Side-chain replacements in a minibinder against an SCP2 domain

A surface rich in methionine poses an awkward chemical problem. Its side chains are greasy and flexible, with few polar groups to hold a partner in register, so a binder must cover a patch that has no rigid shape. The site on this target, an SCP2 sterol-binding domain-containing protein from Bacteroidota, was such a surface, with a few charged residues alongside. All structures and binding outcomes here were predicted computationally, and none was measured in an experiment.

The target sequence was: MDVKKFLFDLPNKANPDVLEGMSTLFHFDVADAGQFTVQLENGKLSVTEGFSGEPSCKVTTSAESFSKLISGDLNPMMAMMTGKLKISNPGEMLKYAKVFGLM

The starting design, a helical minibinder of 89 residues, was: SLSPREKLEKDKKEFAEFIKKDIKKVKTLEDFLNLKARIIKKGEVILKKAKKEMGLTEEEVEEEEKELFPPDILKIFDEKFREVQKASQ

Folding the sequences together gives this model.
């Protein structure tokens, strides 16, 4: 699984109806894959490399763990309980989990 | 005395009981995050000991880690997490 490709494909796969009314900005710090900004605004999802803007939530993981989370081989709650997934604002993440394929 | 396998299975049982007991005390998101930190540390101690005593490969350690978090335990965490999130709003 290519983490960068997955994240940059999100705008093409996101359901506009799910995104309606959403306004948030996430930072993804993925060891061995890079740093990314994901913004939801006005029914659109955009992804850029690096950290920009002020995040509502920061997600820290590894390329390996992220790939397993997306494929379903790693349960998100287990990842949190084993330290493989750190989420600075879990409430924000719960609102958007379907968009990221993490919950 | 207990064999290494018997010690690991005892540690798994005690780990589950520790979680079930302490999750009941969680009332806030801060409580949940503090318990999570303790769970991570305790799980690491259990797995490191088992790896050393049983000569486990990294893959075998990951399989034993899955057994520390069976579906009923993961469900308890998920339910409590959602509960404390609603309470914090």
């Amino acid at each position: 699984m290519d983490v960068k490709k997955f994240l940059f494909d999100l705008p093409n796969k996101a359901n506009p109806d799910v995104l309606e009314g959403m306004s948030t900005l996430f930072h993804f710090d993925v060891a061995d894959a890079g740093q990314f900004t994901v913004q939801l605004e006005n029914g659109k999802l955009s992804v850029t490399e690096g950290f920009s803007g002020e995040p509502s939530c920061k997600v820290t993981t590894s390329a390996e763990s992220f790939s397993k989370l997306i494929s379903g081989d790693l349960n998100p709650m287990m990842a949190m309980m084993t330290g493989k997934l750190k989420i600075s604002n879990p409430g924000e993440m719960l609102k958007y989990a379907k968009v990221f394929g993490l919950m | 005395s207990l064999s290494p396998r018997e010690k690991l299975e005892k540690d798994k049982k005690e780990f589950a009981e520790f979680i079930k007991k302490d999750i009941k005390k969680v009332k806030t998101l801060e409580d949940f995050l503090n318990l999570k930190a303790r769970i991570i540390k305790k799980g690491e101690v259990i797995l490191k000991k088992a790896k050393k005593e049983m000569g486990l490969t990294e893959e075998e350690v990951e399989e034993e880690e899955k057994e520390l978090f069976p579906p009923d335990i993961l469900k308890i965490f998920d339910e409590k997490f959602r509960e404390v999130q609603k309470a914090s709003q």

At the start, the binder's second, third and fourth helices and a connecting loop lay against the target around its M77, M78, M81 and T82. Each trial made one replacement in the baseline, meaning the best design up to that point, and was judged against it.

In trial 1, F69I yielded a binder predicted to grip the target less firmly than the baseline. The binder's F69, in the loop between the third and fourth helices, had rested against target M78, M81 and T82. The variant could not be placed on the target with confidence, so its contacts were unknown, though a smaller, branched side chain plausibly covered this patch less well than the ring. F69 stayed.

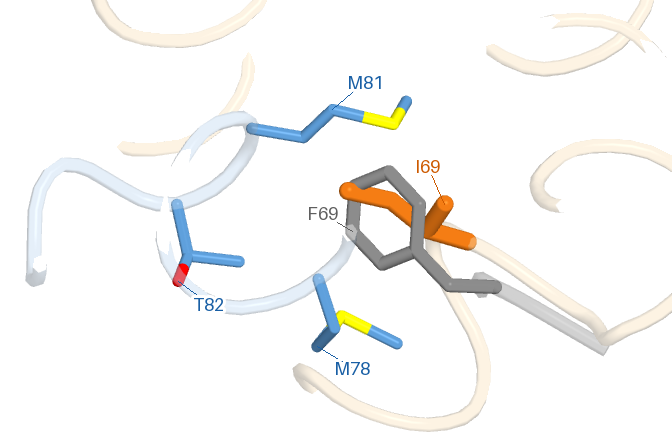
The binder's F69I replacement is shown with the old side chain in gray, the new one in orange, and target M78, M81 and T82 in blue. The close-ups each come from a single predicted structure, whose polar contacts are dashed; the text follows the consensus of the predictions, so the two can differ.

For the F77L variant in trial 2, binding was expected to be far stronger than the baseline's. On the binder's fourth helix, leucine touched target M77 and M81, just as phenylalanine had. The differences lay elsewhere: binder F32 reached target M77 and binder I39 reached target M81, while binder I40 left target T82 and binder E65 and K66 left target M78. The less bulky side chain may have let the second helix settle closer around target M77 and M81. F77L entered the baseline.

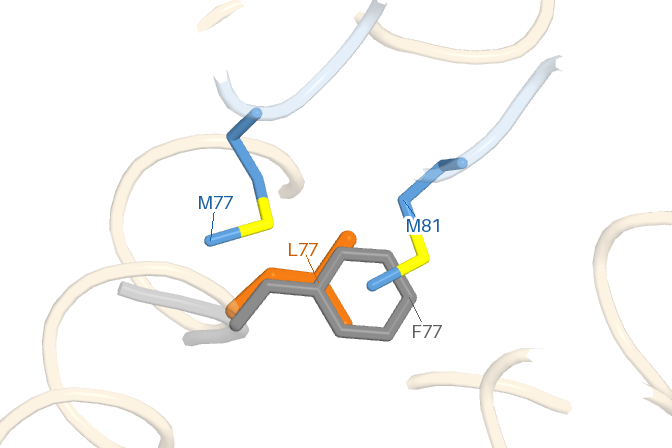
Binder F77L is shown beside target M77 and M81.

In trial 3, the F32V variant's modelled binding fell far short of the baseline's. From the binder's second helix, F32 had covered target M77 and M81, whereas valine made no lasting contact. Binder F81 also lost target L94, although binder K66 regained target M78. Valine, while hydrophobic, was probably too short to reach the methionines, and F32 was retained.

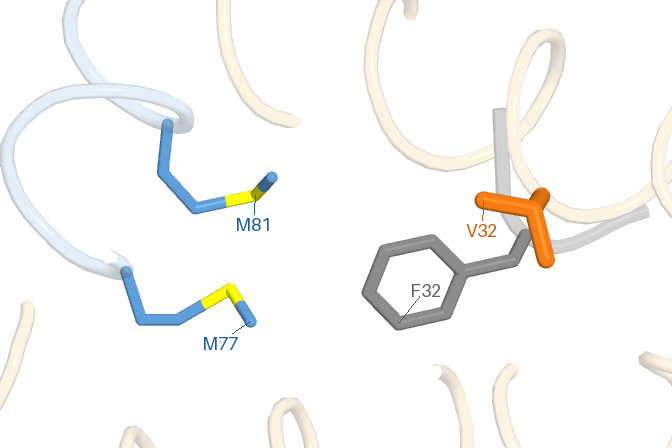
Binder F32V is drawn with target M77 and M81.

Trial 4 made L33E, giving a binder predicted to hold the target more firmly than the baseline. Neither residue at this second-helix position touched the target steadily, so the contacts did not explain the gain. Glutamate might have suited a solvent-facing position better than leucine, or acted through longer-range electrostatics. The baseline became F77L+L33E.

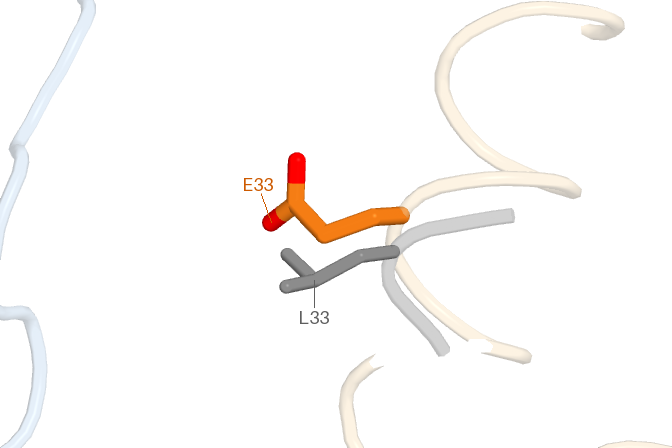
Binder L33E is shown with no target residue close enough to be drawn.

For K36D in trial 5, the expected binding was far weaker than the baseline's. Both lysine and aspartate, on the binder's second helix, touched target M81, and binder I40 even regained target T82. The contacts alone therefore gave little reason for the loss. One inference was that lysine could lay its hydrocarbon stem along methionine with its charge held clear, while the short aspartate brought a carboxylate close to a greasy surface. K36 stayed.

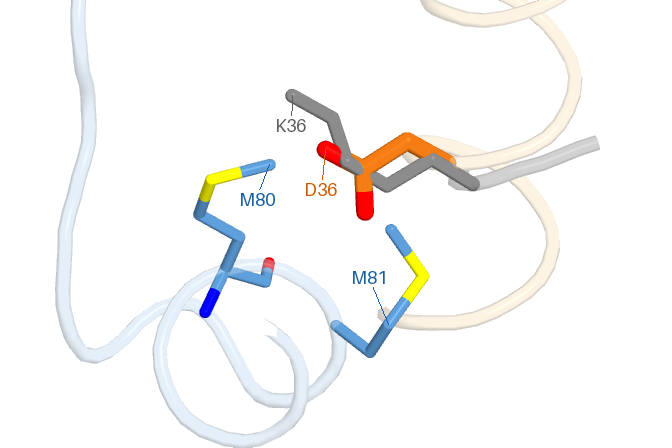
Binder K36D appears alongside target M80 and M81.

In trial 6, the I40L variant's computed binding roughly paralleled the baseline's. Isoleucine on the binder's second helix had leaned on target M81, and leucine leaned on target T82 instead. Moving the branch point seemed to trade one contact for another of similar worth, so the baseline kept I40.

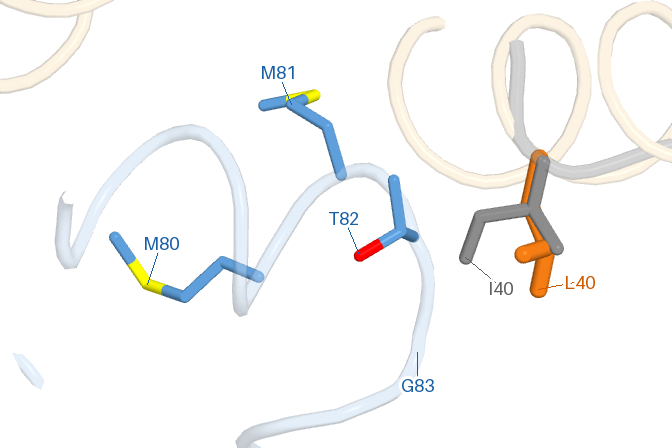
Binder I40L is shown with target M80, M81, T82 and G83.

L77I, in trial 7, produced a binder predicted to grip about as firmly as the baseline. Isoleucine on the fourth helix met target M77 and M81 as leucine had. Taken with the result for phenylalanine, this suggested that a medium-sized aliphatic side chain mattered more here than its branching. L77 remained.

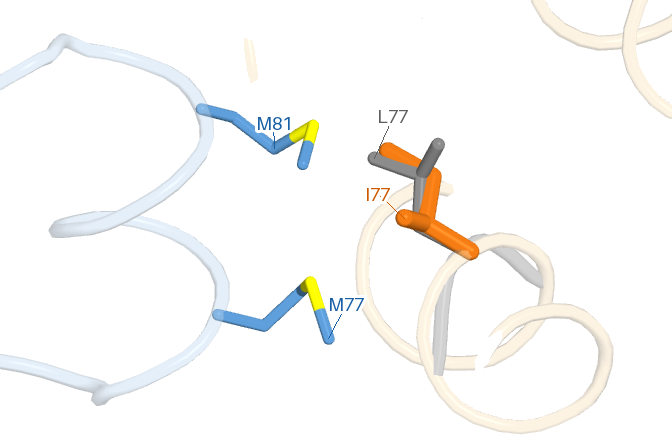
Binder L77I is drawn beside target M77 and M81.

For the Q85V variant in trial 8, binding was expected to be stronger than the baseline's. Near the end of the binder's fourth helix, glutamine had been touching target P90, and valine touched both P90 and L94. Its neighbours engaged further too: binder F81 reached target M103, and binder R82 lay against target L94 and formed a hydrogen bond to the backbone of M103. A compact nonpolar group probably suited the proline and leucine better than a polar amide. The baseline became F77L+L33E+Q85V.

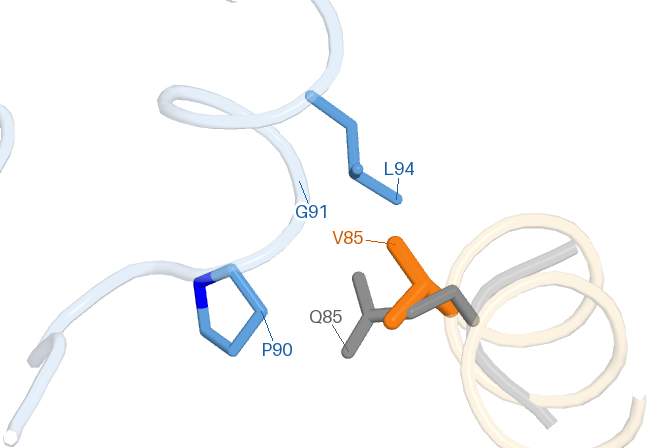
Binder Q85V appears with target P90, G91 and L94.

In trial 9, the F81D variant's predicted binding underperformed the baseline's by a wide margin. The binder's F81, on the fourth helix, had nestled among target M77, M80, P90, L94 and M103, of which aspartate kept only M77. Binder F32 also lost target M77, and binder R82 lost both its contact with target L94 and its hydrogen bond. The replacement likely emptied a hydrophobic hollow and put a charge in poor surroundings. F81 was retained.

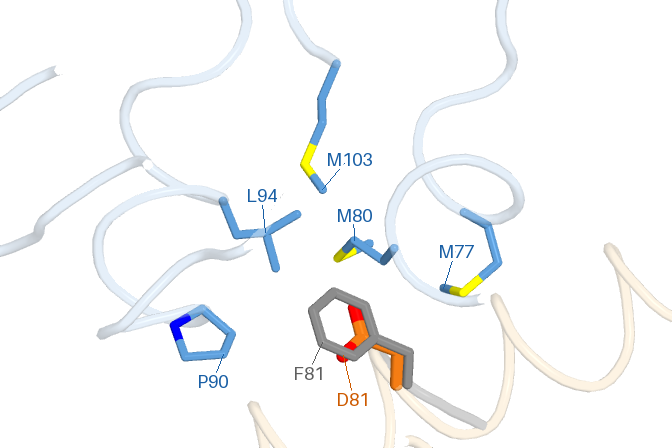
Binder F81D is shown with target M77, M80, P90, L94 and M103.

Trial 10 tried L77I again, now alongside V85, and gave a binder modelled to hold on about as firmly as the baseline. Either side chain touched target M77 and M81. Binder L29, I40 and D78 picked up target P90, G83 and M77 respectively, while binder F32 lost target M77. Added contacts thus did not guarantee a better prediction, and L77 stayed.

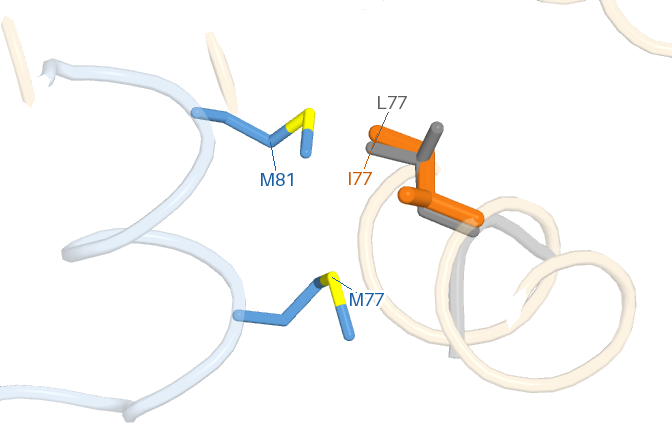
Binder L77I is seen in close-up with target M77 and M81.

For E65N in trial 11, expected binding was on par with the baseline's. Glutamate on the binder's third helix had touched target T82 and formed a salt bridge with target K84, whereas asparagine only grazed T82. Binder E62 took up a bridge to K84 and no longer sat near the like charge of target E64, and binder K36 reached target M80. These shifts may have offset the loss. The baseline kept E65.

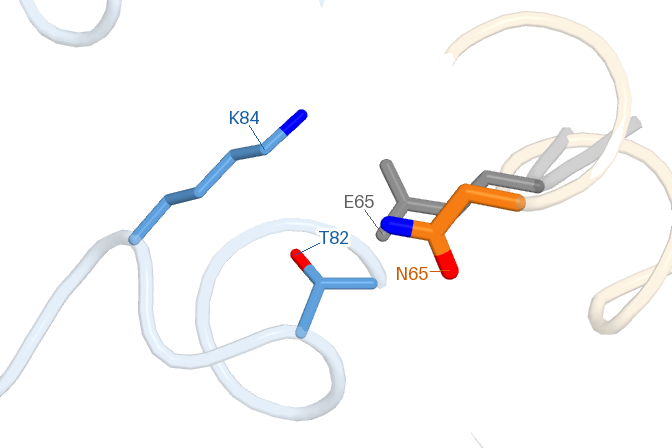
Binder E65N is drawn with target T82 and K84.

In trial 12, the I40H variant's computed binding roughly matched the baseline's. In this baseline, binder I40 lay against target M81 and T82. Histidine gave up M81 but stayed on T82 and hydrogen-bonded to its backbone. The new bond perhaps only repaid the lost packing and the cost of taking a polar ring out of water. I40 remained.

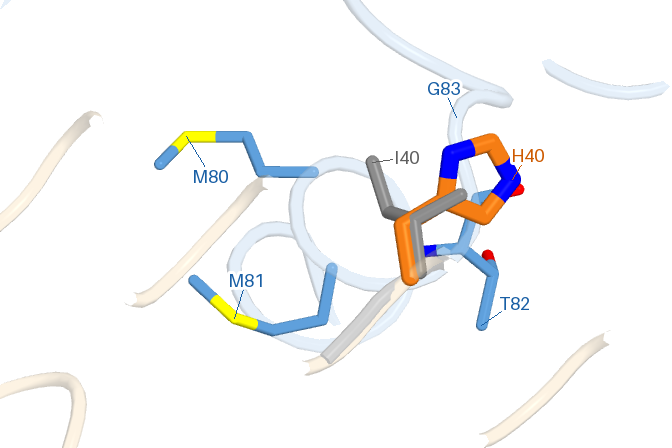
Binder I40H appears alongside target M80, M81, T82 and G83.

L74I, in trial 13, yielded a binder with a predicted grip about as firm as the baseline's. Leucine on the binder's fourth helix had touched target N75, M77 and M78. Isoleucine lost N75 but kept the methionines, and binder L29 gained target P90. Covering the methionines with an equally sized side chain appeared sufficient, and L74 stayed.

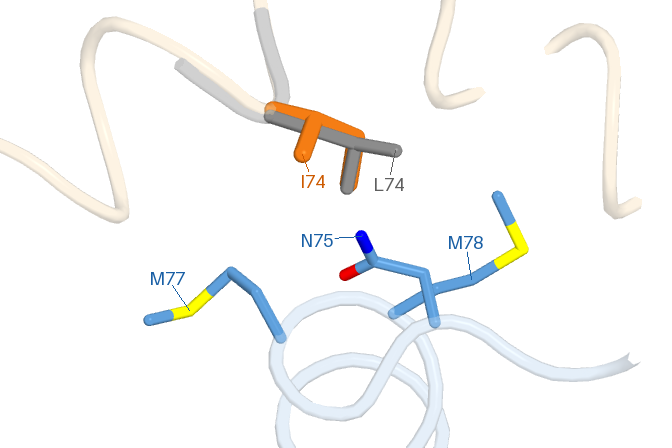
Binder L74I is shown beside target N75, M77 and M78.

For the K66F variant in trial 14, binding was expected to be about level with the baseline's. Lysine on the binder's third helix had only brushed target M78, while phenylalanine settled against it. Aromatic rings generally pair well with methionine, but this contact may have been too peripheral to add much. The replacement was not carried forward.

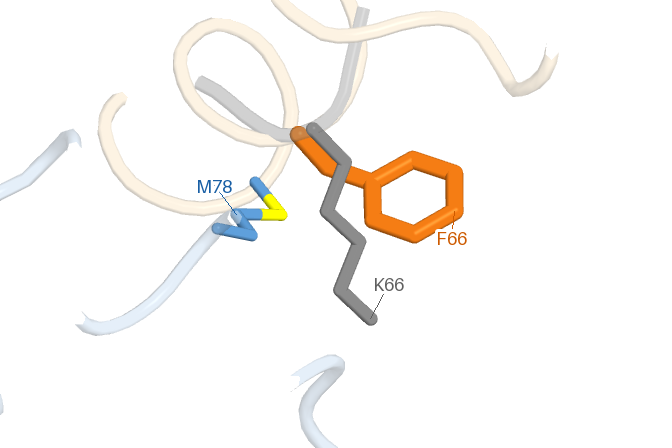
Binder K66F is drawn next to target M78.

In trial 15, the L74F variant's modelled binding underperformed the baseline's. The ring touched target N75, M77 and M78, as the binder's leucine had. Binder K36, I40 and E65 gained target M80, G83 and M78 respectively, but binder R82 lost target L94 and its hydrogen bond to the backbone of target M103. Since isoleucine had been tolerated, the extra bulk may have nudged the fourth helix and loosened its far end. L74 was retained.

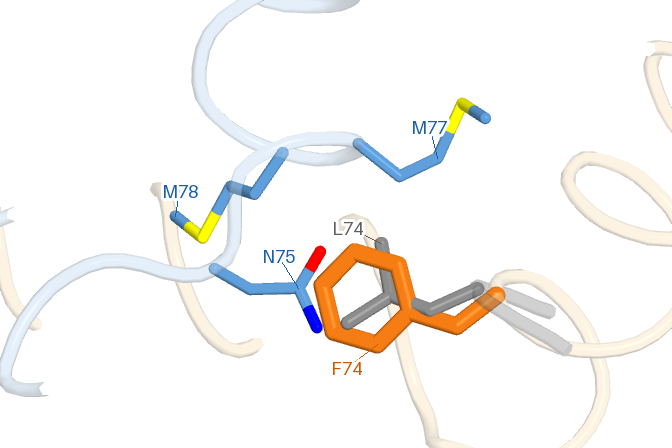
Binder L74F appears with target N75, M77 and M78.

Trial 16 made E65G, giving a binder predicted to grip about as firmly as the baseline. Glycine lost the third-helix glutamate's contact with target T82 and its salt bridge to target K84. As with asparagine, binder E62 bridged to K84 and escaped the nearby charge of target E64, again suggesting that a neighbour could stand in. E65 stayed.

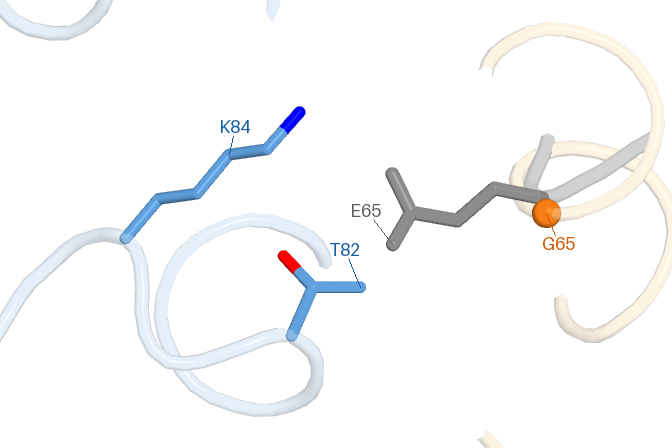
Binder E65G is shown with target T82 and K84.

For L29V in trial 17, expected binding was comparable to the baseline's. Leucine on the binder's second helix had only skimmed target P90, and the shorter valine made no steady contact. There was apparently little to lose here, and the baseline was unchanged.

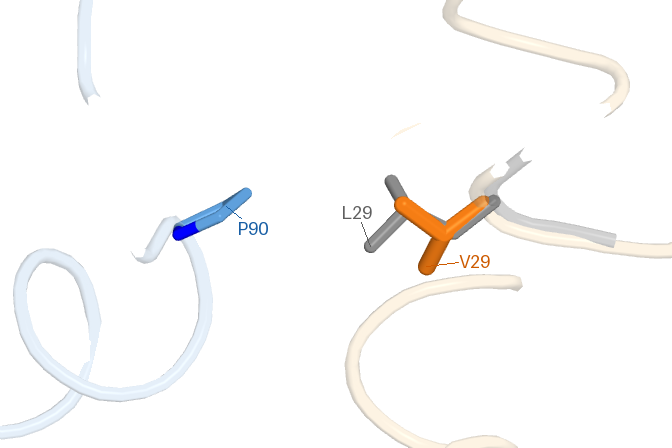
Binder L29V is drawn with target P90.

The best design overall was F77L+L33E+Q85V, predicted to bind far more strongly than the start, with a confidently modelled interface. Its sequence was: SLSPREKLEKDKKEFAEFIKKDIKKVKTLEDFENLKARIIKKGEVILKKAKKEMGLTEEEVEEEEKELFPPDILKILDEKFREVVKASQ

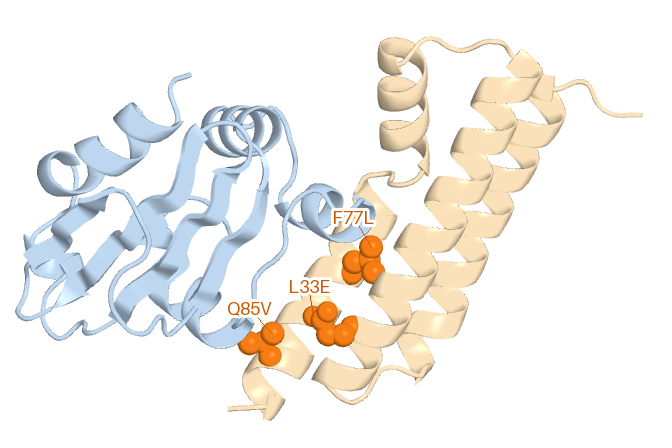
The whole final complex is shown with the target in pale blue, the binder in pale orange, and the side chains that differ from the start as orange spheres.

The predictions favored a binder that enclosed the target's methionines in nonpolar side chains of well-matched size. Phenylalanine was preferred at binder position 32, over target M77 and M81, at position 69, over target M78, M81 and T82, and at position 81, among target M77, M80, P90, L94 and M103. Binder positions 74 and 77 did better with leucine or isoleucine than with a ring. Lysine suited binder position 36 beside target M81, and valine suited position 85 beside target P90 and L94, where it came with a hydrogen bond from binder R82 to the target backbone. Glutamate was favored over leucine at binder position 33 despite making no steady contact.

The replacements tried at binder positions 29, 40, 65 and 66 made little predicted difference, even when they added a hydrogen bond or removed a salt bridge. The changes to avoid, by these predictions, were shrinking the phenylalanines at binder positions 32, 69 and 81, crowding positions 74 and 77 with aromatic bulk, and setting aspartate against the hydrophobic patch at position 36 or 81.